Interviewer: The target is a HEPN domain-containing protein from Actinomycetes: MKSDLDASYDRYKSGLSTVDIPLQEDLHKYMCIRLSGYLEQLLFEAVCGFINSVSGGPAKNFALSYFRRAPNLTPEALRDLVARFGEPWASELANFLDVDQRGNSLGNLMAVRNKVAHGQGYRGGQLNVATYKKLVDDLHSWVVQRMLA

The starting minibinder is: RRRRRFLEEDDFDFERVFRSMGDESRSFLFRFVRYIYRKVKKQSKDSDSKDVRYLVAFVRELYLLFFFLMRQ

The predicted pose of the binder on its target:
């Protein structure tokens, strides 16, 4: 739920200065893991919810069987997923990802979790958790307005 | 909240994401989350400030989820 994510982000912000700088840097990665997990859950649930609302019978069952697992959501995977629904969503997503470098931000955000999960240190420059939170808020709105409106 | 929609059901839940990962990836991620939780508790041990309680709550959420999932 988005409200739980927002509360978690607020707790992270409120407490961040109570620990030393090395731990703060690790907490930024921790928050990124939380943010990326939310996006993957959001997109999985939105796609399944949309299919449930607009289809029925054997066609619905077939479409839902395709989405039994949440995919890793690189910008490329997100474009491919949305393109399966055709226009206008494919063009709208492309424009959405081009604004404010959202595509690059999404790729960077999703890379944090994968690098941590594979035992690799994240060395890609400065983490910008506020930018990633904004991306999550914007993508949440984009998805809700189209798939759950 | 009984009026929650499909996406707003009250369980923000890493369980689906966690279960889709490979075993090695889950193990590394759990150890990172556990490490962070333990360090935050250690650095916060002697404080009862509101900000400290908020930070502890923040790190505990994901740690407890992963702890229970790793024992399944």
């Amino acid at each position: 739920m988005k409200s739980d994510l927002d509360a978690s982000y607020d707790r992270y912000k409120s407490g961040l200065s109570t620990v030393d700088i090395p731990l703060q840097e690790d907490l930024h990665k921790y928050m990124c893991i939380r943010l990326s997990g939310y996006l993957e859950q959001l997109l999985f649930e939105a796609v399944c919810g949309f299919i449930n609302s607009v289809s029925g019978g054997p066609a619905k069952n077939f479409a839902l069987s395709y989405f039994r697992r949440a995919p890793n959501l690189t910008p490329e995977a997100l474009r491919d997923l949305v393109a399966r629904f055709g226009e206008p969503w494919a063009s709208e997503l492309a424009n959405f990802l081009d604004v404010d470098q959202r595509g690059n931000s999404l790729g960077n955000l999703m890379a944090v979790r994968n690098k941590v999960a594979h035992g690799q240190g994240y060395r890609g420059g400065q983490l910008n958790v506020a930018t990633y939170k904004k991306l999550v808020d914007d993508l949440h709105s984009w998805v809700v307005q189209r798939m759950l409106a | 909240r009984r009026r929650r929609r499909f996406l707003e059901e009250d369980d923000f839940d890493f369980e689906r994401v966690f279960r889709s990962m490979g075993d090695e990836s889950r193990s590394f991620l759990f150890r990172f989350v556990r490490y962070i939780y333990r360090k935050v508790k250690k650095q916060s041990k002697d404080s009862d400030s509101k900000d400290v309680r908020y930070l502890v709550a923040f790190v505990r959420e994901l740690y407890l989820l992963f702890f229970f999932l790793m024992r399944q």

Designer: All structures and effects on binding here are computed, reflecting a model's judgment of the interface rather than a measurement.

Interviewer: What happens with the binder's isoleucine 36 to leucine and glutamate 61 to arginine?

Designer: Predicted affinity falls sharply, and the binder has no reliable placement. Ile36, in helix 2, rests against the target's Asp26 and Tyr30. Glu61, in helix 3, hydrogen-bonds to the target's Ser8 and forms salt bridges with Arg11 and Arg34. Putting a positive charge beside those arginines is the likelier problem, though neither replacement is tested alone.

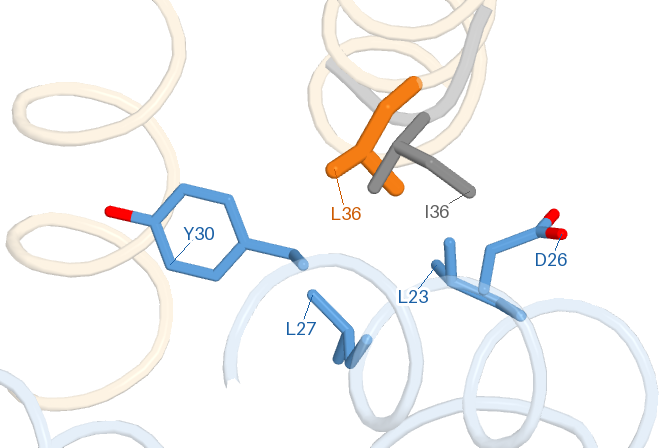
Isoleucine 36 to leucine near the target's Asp26 and Tyr30, with the old side chain gray, the new one orange and target residues blue. Each close-up shows one of several predicted models, with close polar atoms joined by dashes; the discussion ignores those that don't recur across predictions.

Interviewer: What about tyrosine 54 to alanine?

Designer: This variant ranks higher and becomes the current lead. Both side chains touch the target's Arg11 from helix 3, so the ring seems dispensable. Alanine favors helices, which may help, but the contacts don't explain the gain.

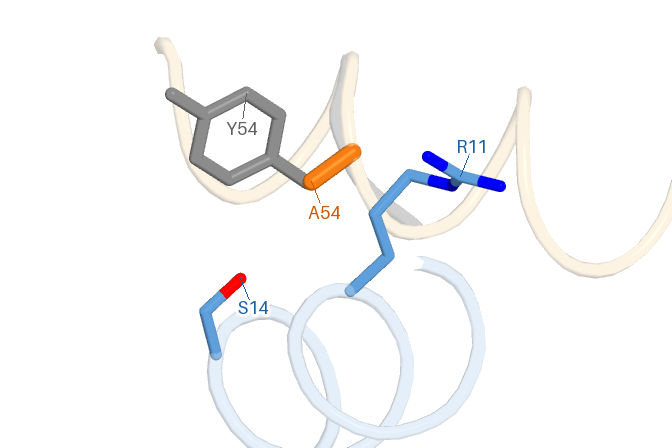
Tyrosine 54 to alanine, with the target's Arg11 and Ser14.

Interviewer: And valine 17 to histidine, with alanine 54 to tyrosine?

Designer: The pair is computed to be strongly unfavorable, with no dependable binding arrangement. The starting design accommodates Tyr54, so suspicion falls on His17. Val17, in helix 1, lies against the target's Glu40, where a larger, polar ring may fit poorly.

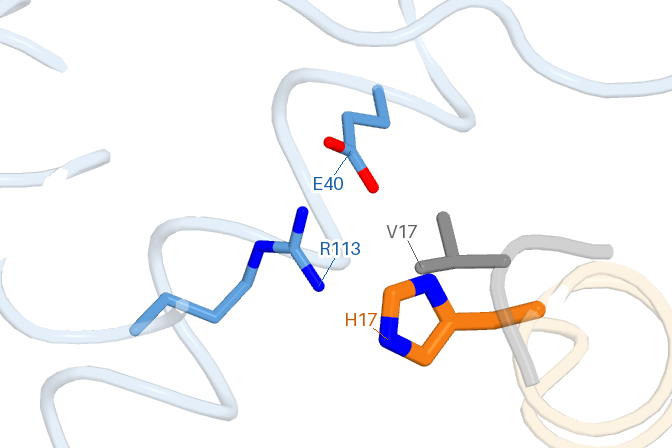
Valine 17 to histidine, with the target's Glu40 and Arg113.

Interviewer: How about aspartate 11 to methionine, valine 17 to isoleucine, phenylalanine 28 to glutamate and phenylalanine 32 to arginine?

Designer: That scores below the current lead, and the binder shifts position. Phe32, in helix 2, covers the target's Asp26, Lys29, Tyr30, Ile33 and Val116, whereas Arg32 offers only a salt bridge to Asp26. Glu28 loses the target's Ala117, Ile17 touches Arg113 instead of Glu40, and loop position 11 stays unengaged. Giving up Phe32's broad packing is a plausible cause.

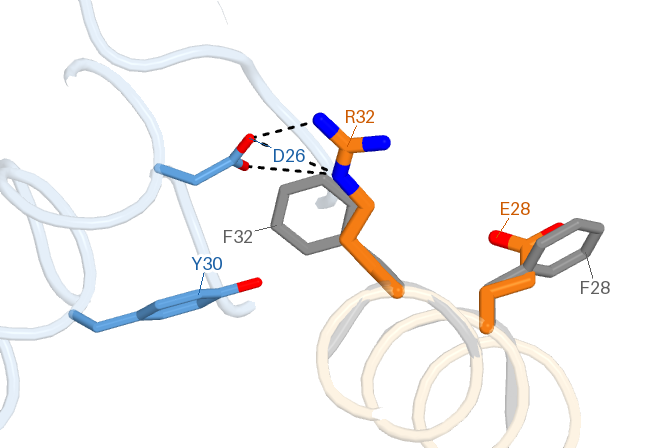
Phenylalanine 32 to arginine and phenylalanine 28 to glutamate near the target's Asp26 and Tyr30, with the old binder overlaid on the new pose.

Interviewer: What does phenylalanine 28 to asparagine do?

Designer: Predicted affinity rises, and Asn28 joins the current lead. It keeps the contact with the target's Ala117 and adds a hydrogen bond to that residue's backbone. A short amide probably suits this spot because it can satisfy a backbone group that a phenyl ring cannot.

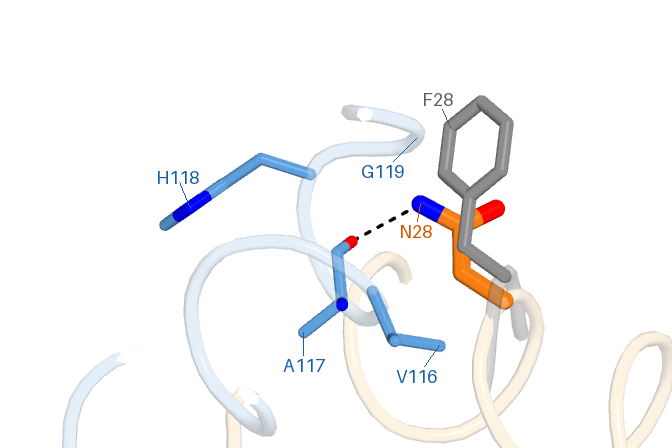
Phenylalanine 28 to asparagine beside the target's Val116, Ala117, His118 and Gly119.

Interviewer: And serine 20 to arginine?

Designer: The ranking is essentially unchanged, so the current lead stays. From helix 1, Ser20 grazes the target's Pro71, and Arg20 merely brushes Ala70. The longer side chain finds no firm partner here.

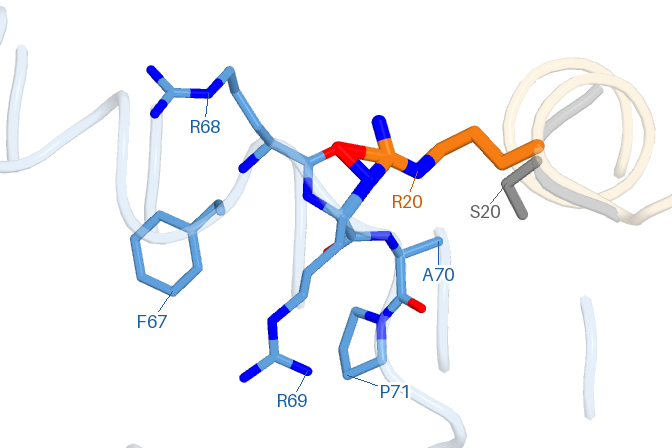
Serine 20 to arginine beside the target's Phe67 through Pro71.

Interviewer: Take aspartate 10 to alanine, tyrosine 35 to glutamate, isoleucine 36 to lysine and leucine 55 to phenylalanine.

Designer: The variant ranks far lower, and its placement is uncertain. Removing loop residue Asp10 should ease repulsion from the target's Asp4, but Glu35 could create repulsion near Asp26. Lys36 puts charge where isoleucine meets the target's Tyr30, and Phe55 may crowd the space leucine fills against Gly15, Val19 and Leu27. The blame can't be apportioned.

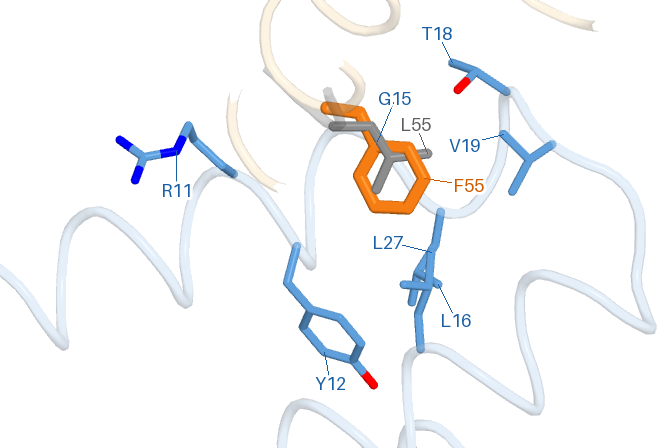
Leucine 55 to phenylalanine, with the target's Gly15, Val19 and Leu27.

Interviewer: What of phenylalanine 14 to serine, arginine 60 to phenylalanine, glutamate 61 to serine and leucine 62 to tryptophan?

Designer: Together they are computed to be unfavorable. Ser14, in helix 1, loses phenylalanine's contacts with the target's Ile33 and Gly37. Ser61 gives up the bond to Ser8 and both salt bridges, and Phe60 loses a faint touch on Tyr30. Trp62 reaches the target's Ile33 as well as Tyr30 and Arg34, which apparently doesn't compensate.

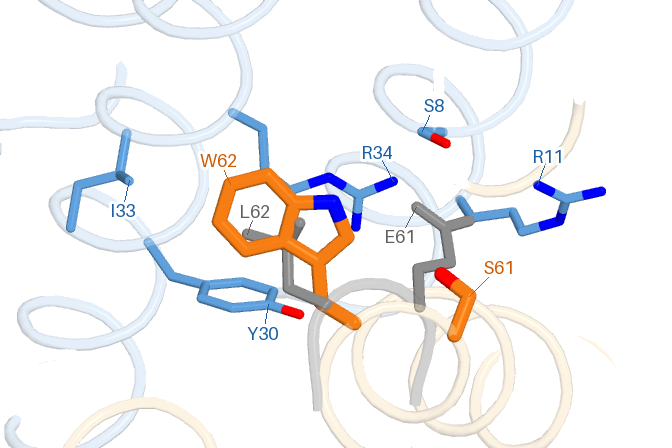
Leucine 62 to tryptophan and glutamate 61 to serine, with the target's Ser8, Arg11, Tyr30, Ile33 and Arg34.

Interviewer: How do phenylalanine 58 to tryptophan and leucine 62 to methionine fare?

Designer: They score level with the current lead and aren't kept. Both sit in helix 3. Trp58 retains contact with the target's Ser8, Arg11, Tyr12, Tyr30 and Met31, adds Arg34 and hydrogen-bonds to Ser8, but loses Leu27 and a backbone bond with Tyr30. Met62, like leucine, lies against Tyr30 and Arg34.

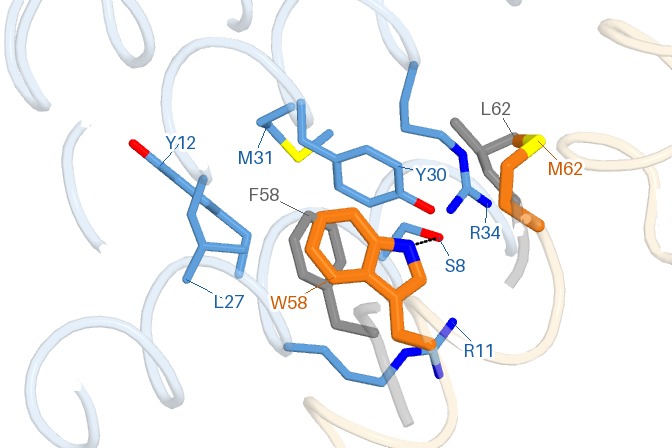
Phenylalanine 58 to tryptophan and leucine 62 to methionine, with the target's Ser8, Tyr12, Tyr30 and Arg34.

Interviewer: And phenylalanine 58 to tryptophan alone?

Designer: Predicted affinity holds steady, and Phe58 stays. Tryptophan makes the same trade, while the binder's Met21 and Leu29 again lose contact with the target's Arg113. Gains and losses may cancel. The comparison also suggests that Met62 is roughly neutral.

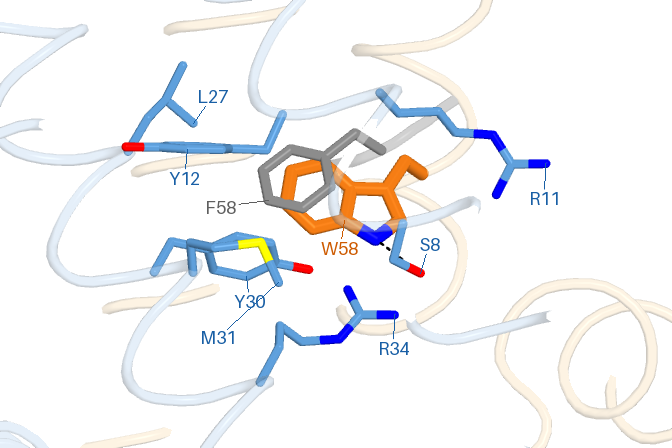
Phenylalanine 58 to tryptophan, with the target's Ser8, Leu27, Tyr30 and Arg34.

Interviewer: What about leucine 55 to glutamate?

Designer: Predicted affinity falls steeply, and no convincing complex emerges. Leu55, in helix 3, nestles against the target's Gly15, Val19 and Leu27. Burying a carboxylate there would probably strip away its water without supplying a partner.

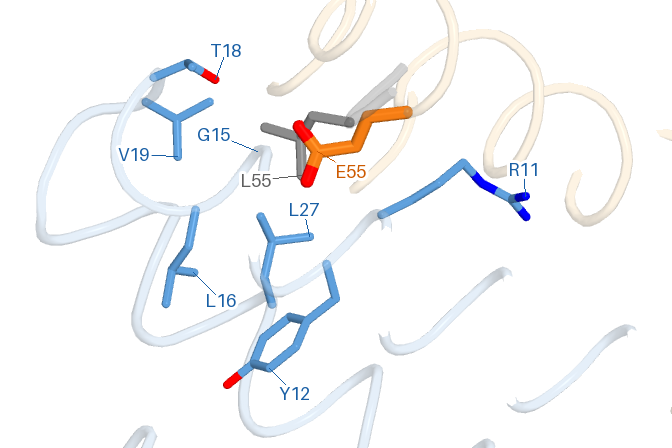
Leucine 55 to glutamate, with the target's Gly15, Val19 and Leu27.

Interviewer: Consider phenylalanine 12 to tyrosine, phenylalanine 14 to alanine, isoleucine 36 to methionine and leucine 62 to phenylalanine.

Designer: That scores far below the current lead. Tyr12 meets the target's Gln41 more firmly, Met36 extends to Leu23 and Leu27, and Phe62 adds Ile33. Ala14, however, abandons the target's Ile33 and Gly37. Both variants that shrink Phe14 lose ground, suggesting that its bulk matters, although both also enlarge position 62.

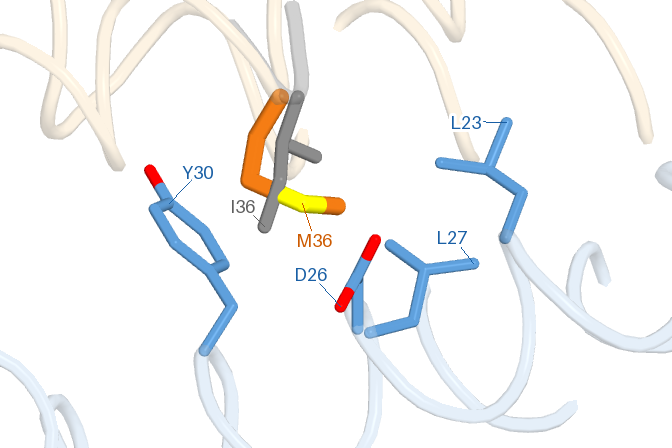
Isoleucine 36 to methionine, with the target's Leu23, Asp26, Leu27 and Tyr30.

Interviewer: And arginine 16 to glutamate with lysine 39 to arginine?

Designer: The pair is computed to be favorable, and both enter the current lead. In helix 1, Glu16 keeps the contact with the target's Phe44, and the backbone of binder residues 15 to 17 now hydrogen-bonds to the target's Gln41. In helix 2, Arg39 still touches the target's Leu23 and adds a salt bridge to Asp26. Either change could account for the gain.

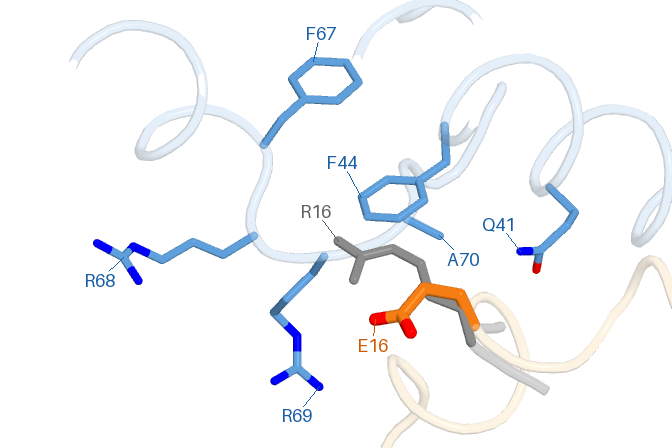
Arginine 16 to glutamate, with the target's Gln41 and Phe44.

Interviewer: What about glutamate 24 to aspartate, leucine 29 to tyrosine, valine 52 to isoleucine and alanine 54 to proline?

Designer: This variant ranks lower. Tyr29 adds the target's Ile33 to Val116 and Ala117, and Ile52 adds Val19 to Thr18. Position 24 still skims the target's Ala117, and Pro54 still meets Arg11. However, the binder's Phe32 loses the target's Ile33. Tyrosine may crowd its neighbor, or proline may distort helix 3.

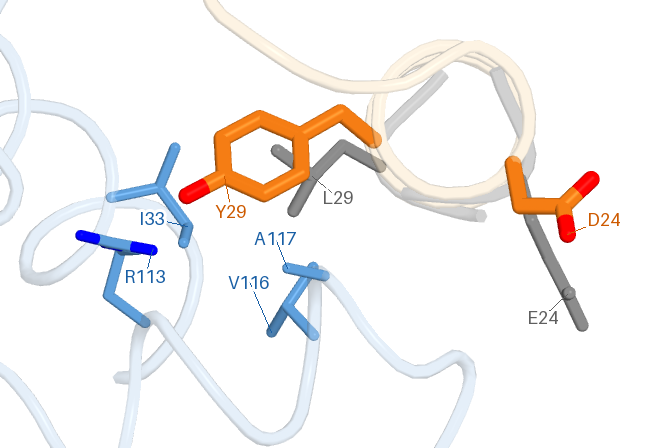
Leucine 29 to tyrosine and glutamate 24 to aspartate, with the target's Ile33, Arg113, Val116 and Ala117.

Interviewer: How about serine 20 to arginine, serine 25 to glutamate, leucine 29 to isoleucine and phenylalanine 58 to tryptophan?

Designer: Predicted affinity rises, and all four pass into the current lead. Ser20 already bonds to the target's Arg69 and Ala70 in this background. Arg20 stays against both, and adds a salt bridge to Glu40, a hydrogen bond to Gln41 and contact with Phe44. Glu25, in helix 2, pairs with the target's Arg113, Ile29 keeps Val116 and Ala117, and Trp58 bonds to Ser8 and Arg34. Arg20 and Trp58 are each neutral on an earlier lead, so the benefit may depend on context or come from the other replacements.

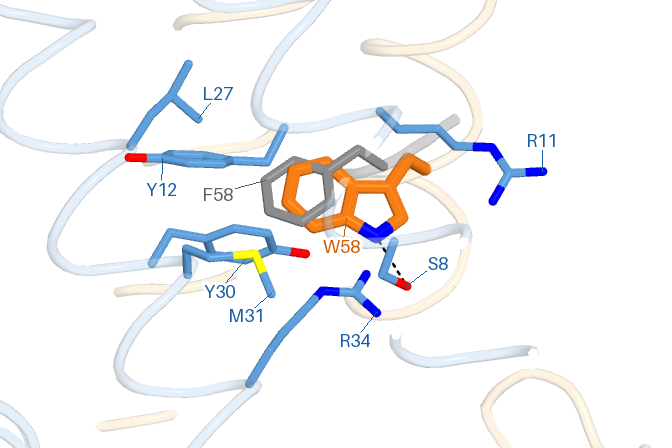
Phenylalanine 58 to tryptophan, with the target's Ser8, Tyr12, Tyr30 and Arg34.

Interviewer: And phenylalanine 6 to tyrosine, glutamate 25 to serine, glutamine 43 to alanine and leucine 62 to methionine?

Designer: The variant ranks much lower. Loop residue Tyr6 loses the target's Glu45, Ser25 loses the salt bridge to Arg113, and Ala43, in helix 2, cannot make glutamine's hydrogen bonds to Asp20. The binder's Arg20 also lets go of the target's Glu40, while Met62 keeps leucine's contacts. The combined loss of polar anchors is a likely explanation.

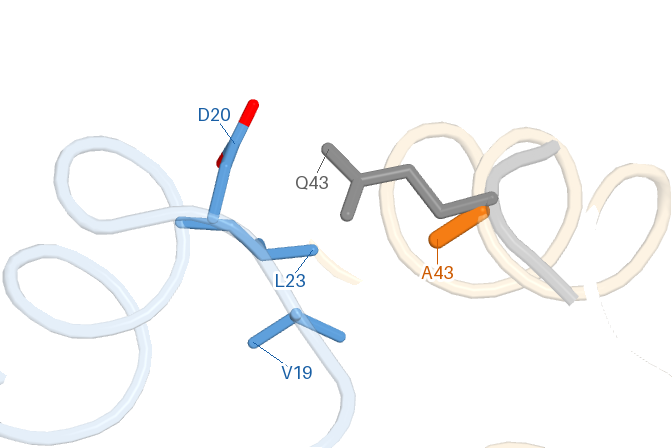
Glutamine 43 to alanine, with the target's Val19, Asp20 and Leu23.

Interviewer: Which design comes out best overall?

Designer: The one carrying Glu16, Arg20, Glu25, Asn28, Ile29, Arg39, Ala54 and Trp58. It ranks far above the start, with a confidently predicted interface: RRRRRFLEEDDFDFEEVFRRMGDEERSNIFRFVRYIYRRVKKQSKDSDSKDVRALVAWVRELYLLFFFLMRQ

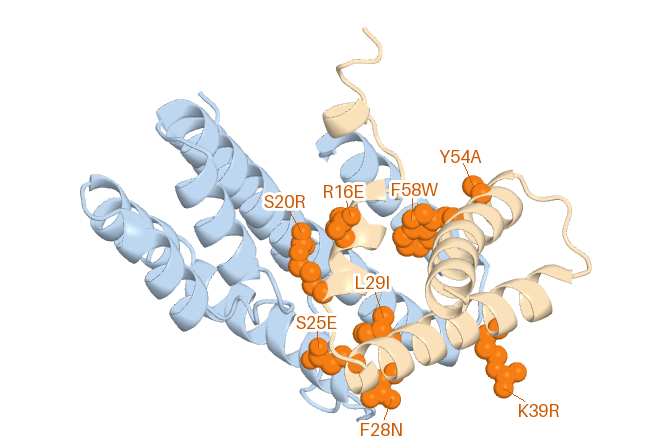
The final complex, with the target pale blue, the binder pale orange and side chains that differ from the start as orange spheres.

Interviewer: What does this target want from a binder?

Designer: The predictions favor a hydrophobic center around the target's Tyr30, supplied by the binder's Phe32, Ile36, Leu62 and an aromatic residue at 58. Beside it, they favor leucine at binder position 55 against the target's Gly15 and Leu27, a large ring at 14 over Gly37, and compact aliphatic residues at 17 and 29. Alanine suffices at 54.

Around that center, they favor matched polar partners. The binder's Asn28 bonds to the backbone of the target's Ala117, the clearest gain from a single replacement. With less certain individual credit, the binder's Arg20 meets the target's Glu40, Glu25 meets Arg113, and Gln43 meets Asp20. Keeping Glu61 acidic near the target's Arg11 and Arg34 also looks prudent.

The predictions argue against charge at binder position 55 and histidine at 17 and, more tentatively, against charge at 32 or 36, a small residue at 14 and proline within helix 3.